The target is odorant-binding protein 2 from the Anopheles mosquito. Its binding site combines helix faces bearing aromatic and aliphatic side chains with neighboring loops, including the C-terminal tail. The binder is a 126-residue nanobody (VHH).

Target sequence: MEQFRSECLRETGTTDDQIEQFNSPQSVQASHELRCYMYCMFRLHNVTRPNGELDLIDVYHAIPKQFNSIAMKVLAKCNKSTEPISDACERAYSHHRCWKETEPEHYHLF

Starting nanobody: EVQLQASGGGLVQAGGSLRLSCAASGRIFYNWQIAWFRQAPGKEREFVTAILGSGVVLSYTDSVKGRFTISRDNAKNTVYLEMNSLKPEDTAVYYCATVELPLGFLGYDPKDYEYWGQGTQVTVSS

Co-folded model of the target and the binder:
């Protein structure tokens, strides 16, 4: 986790302040760099298809079983929200925004 | 594999203070959540507060706000719960627990946590 985080911060130019700002309650705005950070983290966790789409089965298996009910809720609600988004960074952001809006008390960006 | 050991409980008079410690074996990374739960006699375990491996403190349950403080010492791999202005209602077995959060879901229920320490008894006399 920390190695992936460090690599994605470096790759995208995202700052810790940008992540902290996004974690503020009710904040949903993200710079392009932060959106690409979200995609980079998905990619390094091996939950993306070659075309940049999320593989929802891989996402589900990457989440600890203790969170299955929350995971099922957000994945079911949010899996359609990224169509027809073509940019992988924008698509990753759309997932994170929808997760945060659906479960704001359980969401945290690392 | 993480093992947790909670300590620091005891008997204290109302208005007193105690500091609980939760020592972890094994490294607690940025994406781990470490929580204190408590269980009063005849009740379910309830969330008290939590801290992330990053040092971010999560909300406190309402009954302890302003009186309890969670903190972490990364060098000692230990999480603390500073309990001030203790009330008889704070009497419970206190547990620490942790879970890894790879995709950013926070846990507030006991079922959300994978690793549990043995409890430490806190008794507050009136």

Every structure and every effect on binding described here is a computed prediction, not a measurement. Residues are numbered sequentially along each chain, not by an antibody scheme.

At the start, the nanobody's CDR1 loop meets the target's N-terminus and Phe110, while CDR2 rests on target His108 and Phe110. CDR3 covers the target from Ala62 to Val74 and forms backbone hydrogen bonds with its tail.

## Trial 1: positions 29 and 112

Against the target, Phe29→Ser with Asp112→Glu makes for a better predicted binder. In CDR1, Phe29 lies against target Glu2, which the small serine only grazes. In CDR3, the longer glutamate keeps the aspartate's contact with target Phe67 and also reaches Gln66. Either mutation could be responsible, and both carry forward.

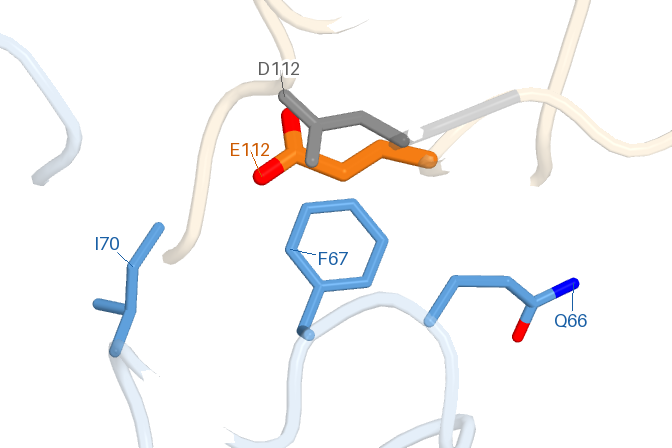
Asp112→Glu near target Gln66, Phe67 and Ile70, with the old side chain gray, the new one orange and target residues blue. In every panel, a dashed line is a polar contact in that particular model; the text follows the consensus of the predictions, so the two can differ.

## Trial 2: positions 30, 103 and 114

With Tyr30→Arg, Leu103→Phe and Glu114→Asp, the nanobody ends up binding better in the prediction. In CDR3, Phe103 keeps leucine's contacts with target Phe42 and His45 and trades Ala62 for Val47, Val59 and Trp99, while Asp114 gains a hydrogen bond to target Gln66. Arg30 loses target Met1 and Phe110 and puts a positive charge beside target Arg5. The CDR3 gains plausibly outweigh that repulsion. All three mutations are kept.

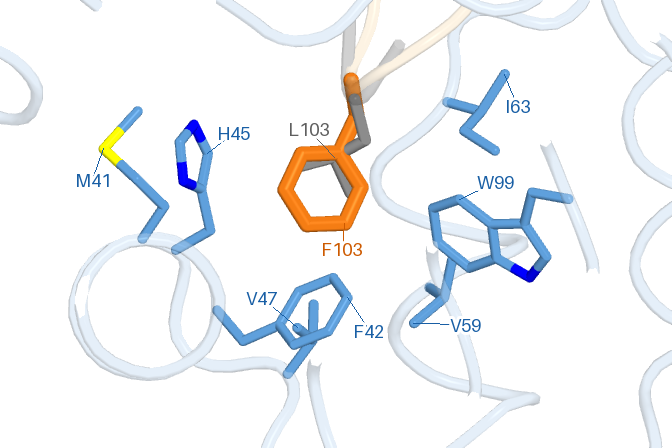
Leu103→Phe among target Phe42, His45, Val47, Val59 and Trp99.

## Trial 3: positions 52 and 105

Leu52→Phe with Phe105→Tyr gives a binder predicted to be far looser than the running best. Beforehand, Leu52 in CDR2 touches target His108, and Phe105 in CDR3 sits among target Ile63, Ile70 and Val74. The variant cannot be placed reliably. A hydroxyl may be unwelcome in that nonpolar patch, or the new ring at 52 may crowd the target's tail. Neither is kept.

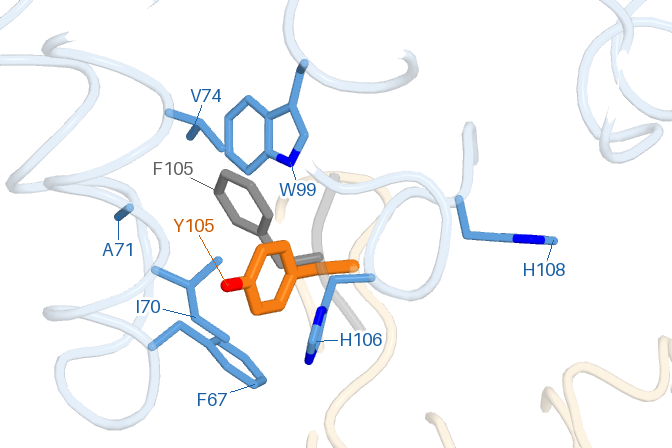
Phe105→Tyr with target Phe67, Ile70, Val74 and Trp99.

## Trial 4: position 105

With Phe105→Asp alone, predicted binding deteriorates sharply versus the running best. No dependable arrangement of the complex emerges. Aspartate removes the ring that covers target Ile63, Ile70 and Val74, and burying its charge among them would probably cost hydration without offering a polar partner. Phe105 stays.

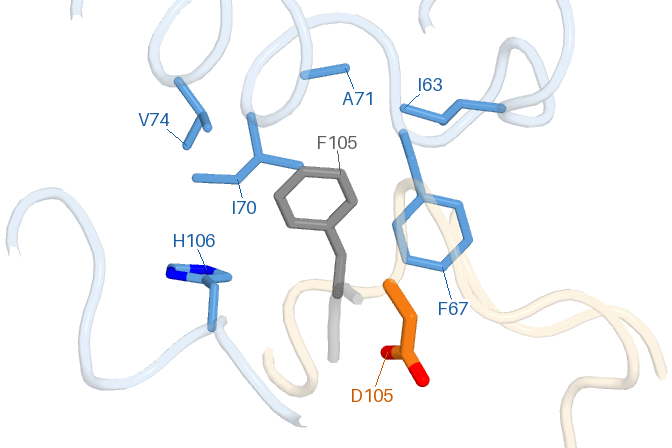
Phe105→Asp laid onto the earlier design's pose, near target Ile63, Ile70 and Val74.

## Trial 5: positions 31 and 56

Relative to the running best, Asn31→Arg with Val56→Lys is predicted to strongly disfavor complex formation. In CDR1, Arg31 retains asparagine's contact with target Phe110 but loses Met1. In CDR2, Lys56 leans on target His108, which valine only brushes. These modest shifts do not explain so large a drop, and the pair is discarded.

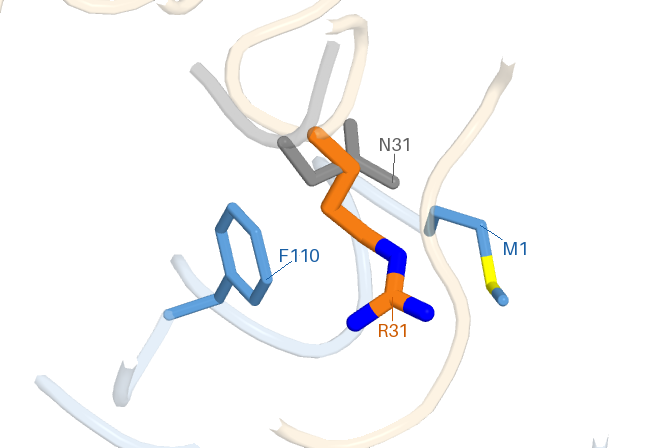
Asn31→Arg beside target Met1 and Phe110.

## Trial 6: position 101

Against the target, Leu101→Phe makes for a much worse predicted binder. This CDR3 leucine rests on target Phe110, and with phenylalanine in its place the nanobody has no trustworthy docked position. Both side chains are hydrophobic, so the likely problem is the larger, flatter shape of the ring. Leu101 remains.

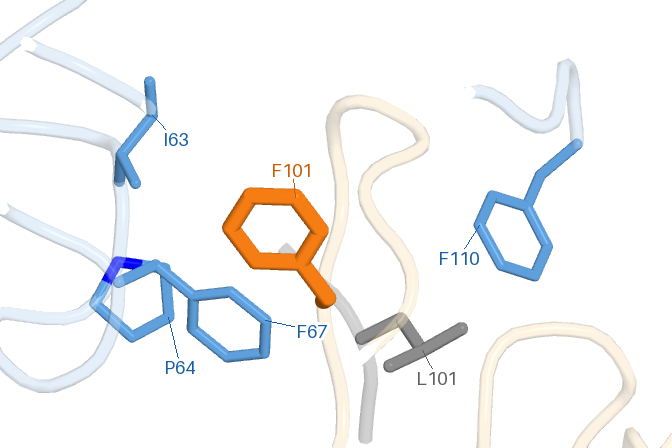
Leu101→Phe with target Ile63, Pro64, Phe67 and Phe110.

## Trial 7: positions 100, 103 and 106

As for Glu100→Gly, Phe103→His and Leu106→Pro, the nanobody ends up with far worse modelled binding. Its placement is uncertain, leaving only the old CDR3 contacts as clues. Glu100 hardly reaches target Met1, but Phe103 occupies a largely hydrophobic pocket that may suit polar histidine poorly. Leu106 shares a backbone hydrogen bond with target His106, a pairing that proline, lacking an amide hydrogen, could disrupt. All three are dropped.

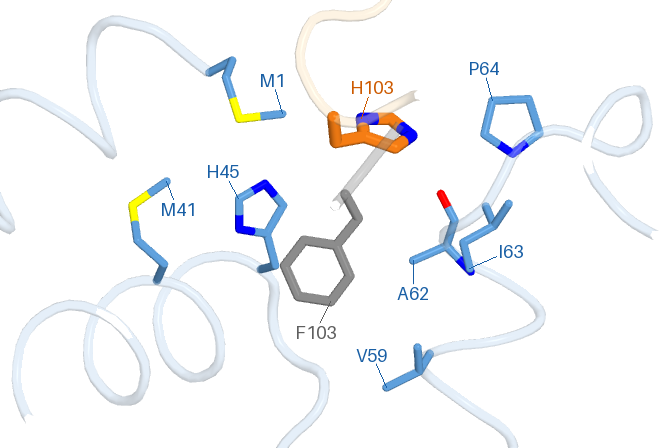
Phe103→His laid onto the earlier design's pose, near target His45, Val59 and Ile63.

## Trial 8: positions 31 and 106

Asn31→Asp with Leu106→Asp yields a binder expected to be much looser than the running best. Asn31 normally contacts target Met1 and Phe110, and Leu106 lies along target His106 and His108, but the variant has no reliable bound structure. Carboxylates may pack poorly on these surfaces, although the two effects cannot be separated. Neither carries forward.

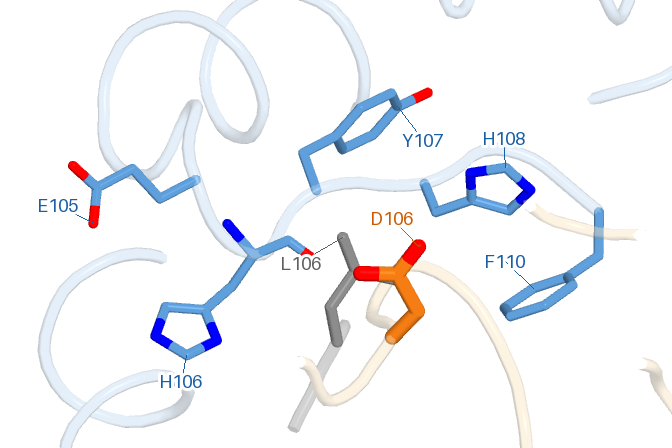
Leu106→Asp alongside target His106, Tyr107 and His108.

## Trial 9: position 29

With Ser29→Gly, computed binding improves over the running best. In the running best's current model the serine contacts target Glu2, whereas glycine scarcely does, so the contacts do not account for the gain. Glycine's backbone freedom may let CDR1 settle more comfortably. The mutation is kept.

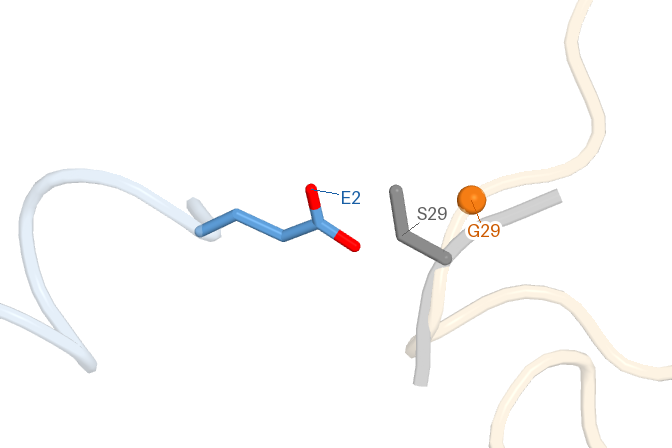
Ser29→Gly next to target Glu2.

## Trial 10: positions 30 and 102

Relative to the running best, Arg30→Tyr with Pro102→Glu is predicted to favor complex formation. The restored tyrosine replaces a like-charge encounter with a hydrogen bond to target Arg5 and regains target Phe110. In CDR3, Glu102 gives up proline's contacts with target Ile63 and Phe67, keeps Pro64 and hydrogen-bonds to His45. Binder Leu52 and Val56 also settle against the target's tail. Better polar matching at either position could explain the gain, and both mutations are adopted.

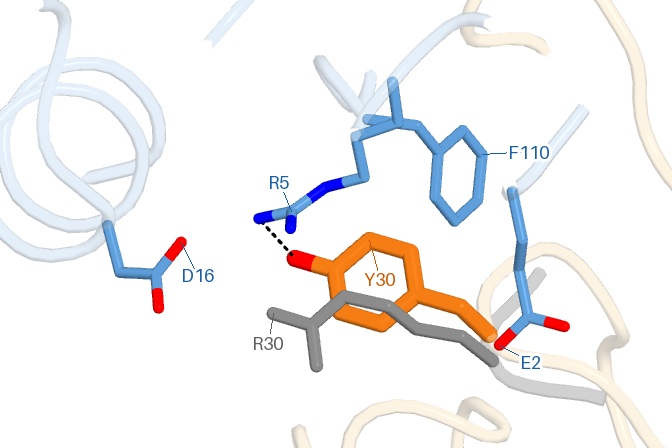
Arg30→Tyr with target Glu2, Arg5 and Phe110.

## Trial 11: positions 102 and 111

Against the target, Glu102→Pro with Lys111→Asp makes for a far worse predicted binder. Proline still touches target Pro64 but loses the hydrogen bond to target His45. CDR3 position 111 only skims target Gln66 with either charge. Further away, the salt bridge from binder Arg27 to target Glu2 disappears. The lost polar links may matter, but so may the charge reversal, and the running best stands.

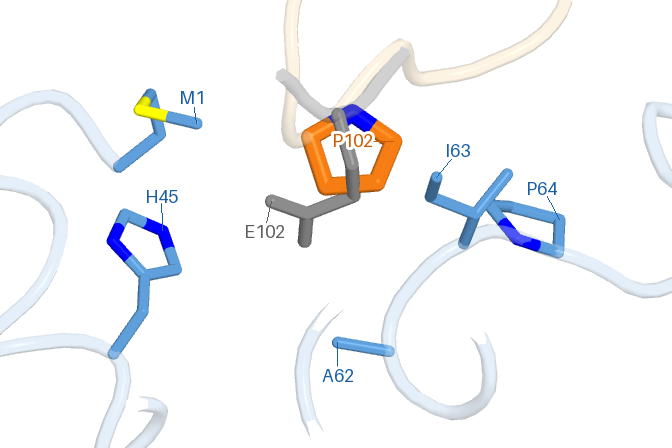
Glu102→Pro near target His45, Ile63 and Pro64.

## Trial 12: positions 102, 107 and 113

As for Glu102→Tyr, Gly107→Leu and Tyr113→Phe, all in CDR3, the nanobody ends up with better predicted binding. Tyr102 exchanges the hydrogen bond to target His45 for packing across target Ile63, Pro64 and Phe67. Leu107 presses on that same Phe67, which glycine hardly reaches. Binder Phe105 gains target Phe67 and Trp99 while leaving Ile63, and position 113 has no consistent target contact before or after. Fuller burial of target Phe67 is a plausible explanation. All three carry forward.

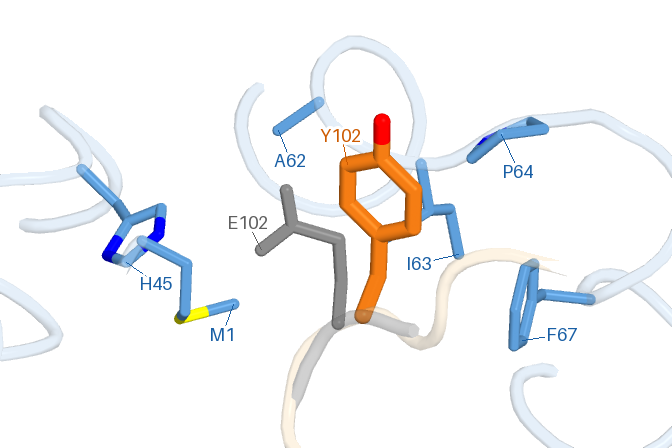
Glu102→Tyr with target His45, Ile63, Pro64 and Phe67.

## Trial 13: positions 31 and 103

Asn31→Tyr with Phe103→Ser gives a binder computed to be far looser than the running best. Tyr31 adds contacts with target Glu2 and Arg5 and a hydrogen bond to the backbone of target Met1. Ser103, however, loses the ring's entire hold on target Phe42, His45, Val47, Ala62 and Ile63. The emptied pocket is the likelier cause, though neither mutation is tested alone. Both are rejected.

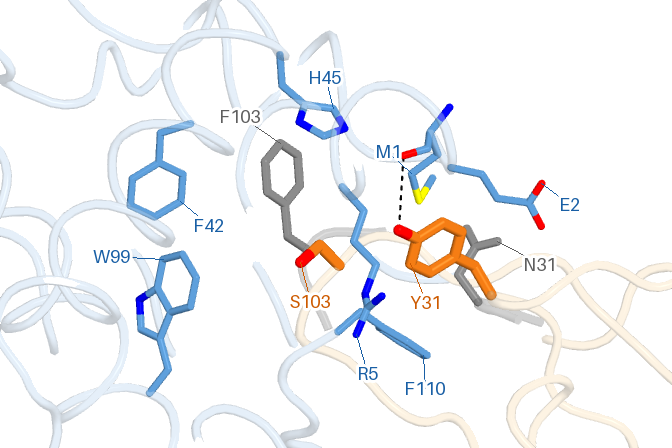
Phe103→Ser and Asn31→Tyr with target Met1, Arg5, Phe42, His45 and Phe110.

## Trial 14: positions 104, 105 and 108

With Gly104→Gln, Phe105→Leu and Tyr108→Asn in CDR3, modelled binding deteriorates versus the running best. Gln104 preserves the backbone hydrogen bond to target His108 and adds contacts with target His96, Trp99 and Tyr107. Leu105 stays in the hydrophobic patch, swapping target Val74 for Ala71. Asn108 hydrogen-bonds to target His106 but loses tyrosine's packing and its bond to the backbone of target Glu105. Removing two rings may cost more than the new contacts return, and the set is not kept.

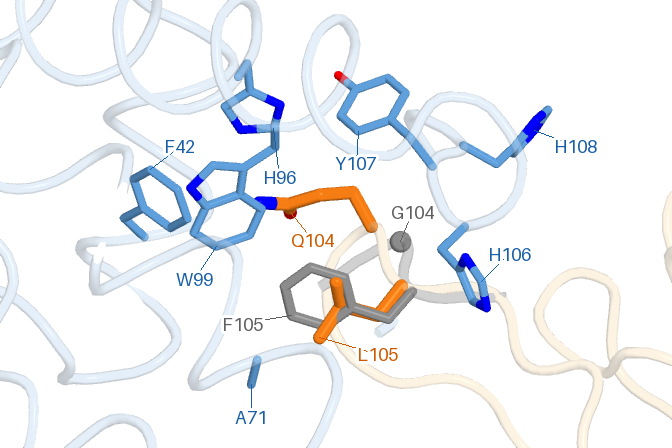
Phe105→Leu and Gly104→Gln among target Ala71, His96, Trp99, Tyr107 and His108.

## Trial 15: positions 99 and 108

Relative to the running best, Val99→Thr with Tyr108→Glu is expected to heavily disfavor complex formation. CDR3 position 99 has only glancing contact either way. Glu108 loses tyrosine's grip on target Glu105 and His106, and the acidic Glu105 may repel it. Binder Leu101 and Tyr102 also slip off target Phe67, suggesting a disturbance along the loop. Neither mutation is retained.

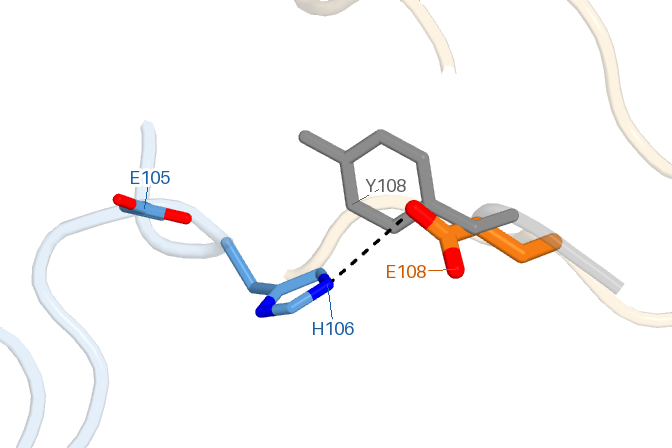
Tyr108→Glu beside target Glu105 and His106.

## Trial 16: positions 101, 102 and 106

Against the target, Leu101→Met, Tyr102→Val and Leu106→Val make for a much worse predicted binder. Met101 keeps target Phe110 but loses Phe67, while Val102 keeps target Pro64 and trades Ile63 and Phe67 for His45. Val106 preserves leucine's contacts with the tail. Binder Leu107 also leaves target Phe67, so uncovering that ring may underlie the loss. The running best is unchanged.

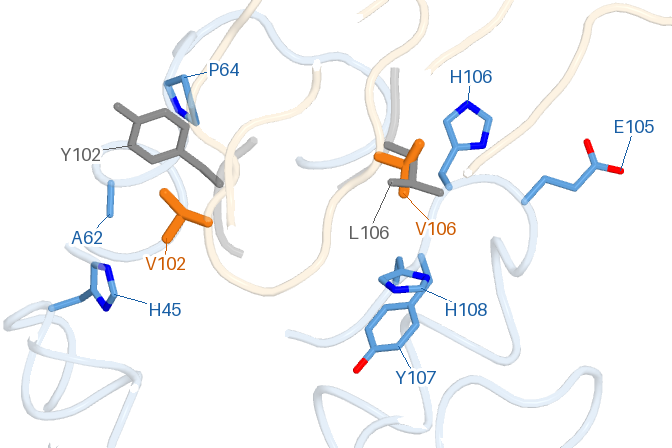
Leu106→Val and Tyr102→Val with target His45, Pro64, His106, Tyr107 and His108.

## The final design

The overall best is the design from trial 12, predicted to bind far better than the start, with a confidently modelled interface. It carries Phe29→Gly, Pro102→Tyr, Leu103→Phe, Gly107→Leu, Asp112→Glu, Tyr113→Phe and Glu114→Asp, with position 30 back to tyrosine.

Final nanobody: EVQLQASGGGLVQAGGSLRLSCAASGRIGYNWQIAWFRQAPGKEREFVTAILGSGVVLSYTDSVKGRFTISRDNAKNTVYLEMNSLKPEDTAVYYCATVELYFGFLLYDPKEFDYWGQGTQVTVSS

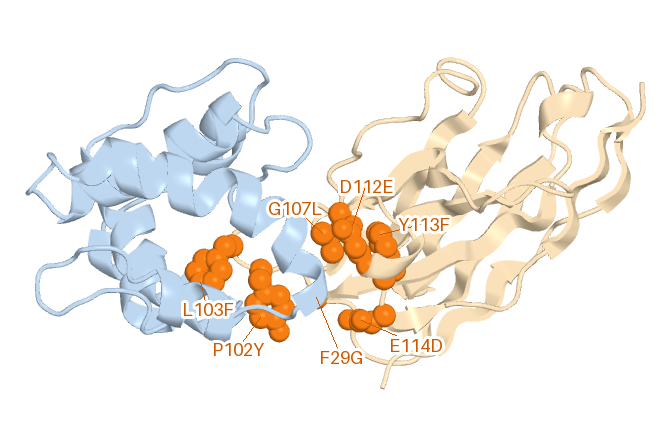
The final complex, with the target pale blue, the binder pale orange and side chains that differ from the start as orange spheres.

## What this target wants

The predictions favor a hydrophobic CDR3 as the core of the interface. Binder Phe103 fills the pocket by target Phe42, His45 and Val47, and binder Phe105 covers target Ile70, Val74 and Trp99. Binder Leu101, Tyr102 and Leu107 gather around target Phe67. The target's tail is held by the backbones of binder Gly104 and Leu106 and by binder Tyr108.

At the edges, the favored binder has Arg27 paired with target Glu2, glycine at 29, Tyr30 against target Arg5, and Asn31 and Leu52 on target Phe110. Its Glu112 and Asp114 hydrogen-bond to target Gln66.

The clearest things to avoid, each tested alone, are aspartate at binder position 105 and phenylalanine at 101. Combined mutations also argue, less directly, against polar residues at 103, proline or aspartate at 106, and replacing Asn31 or Tyr108.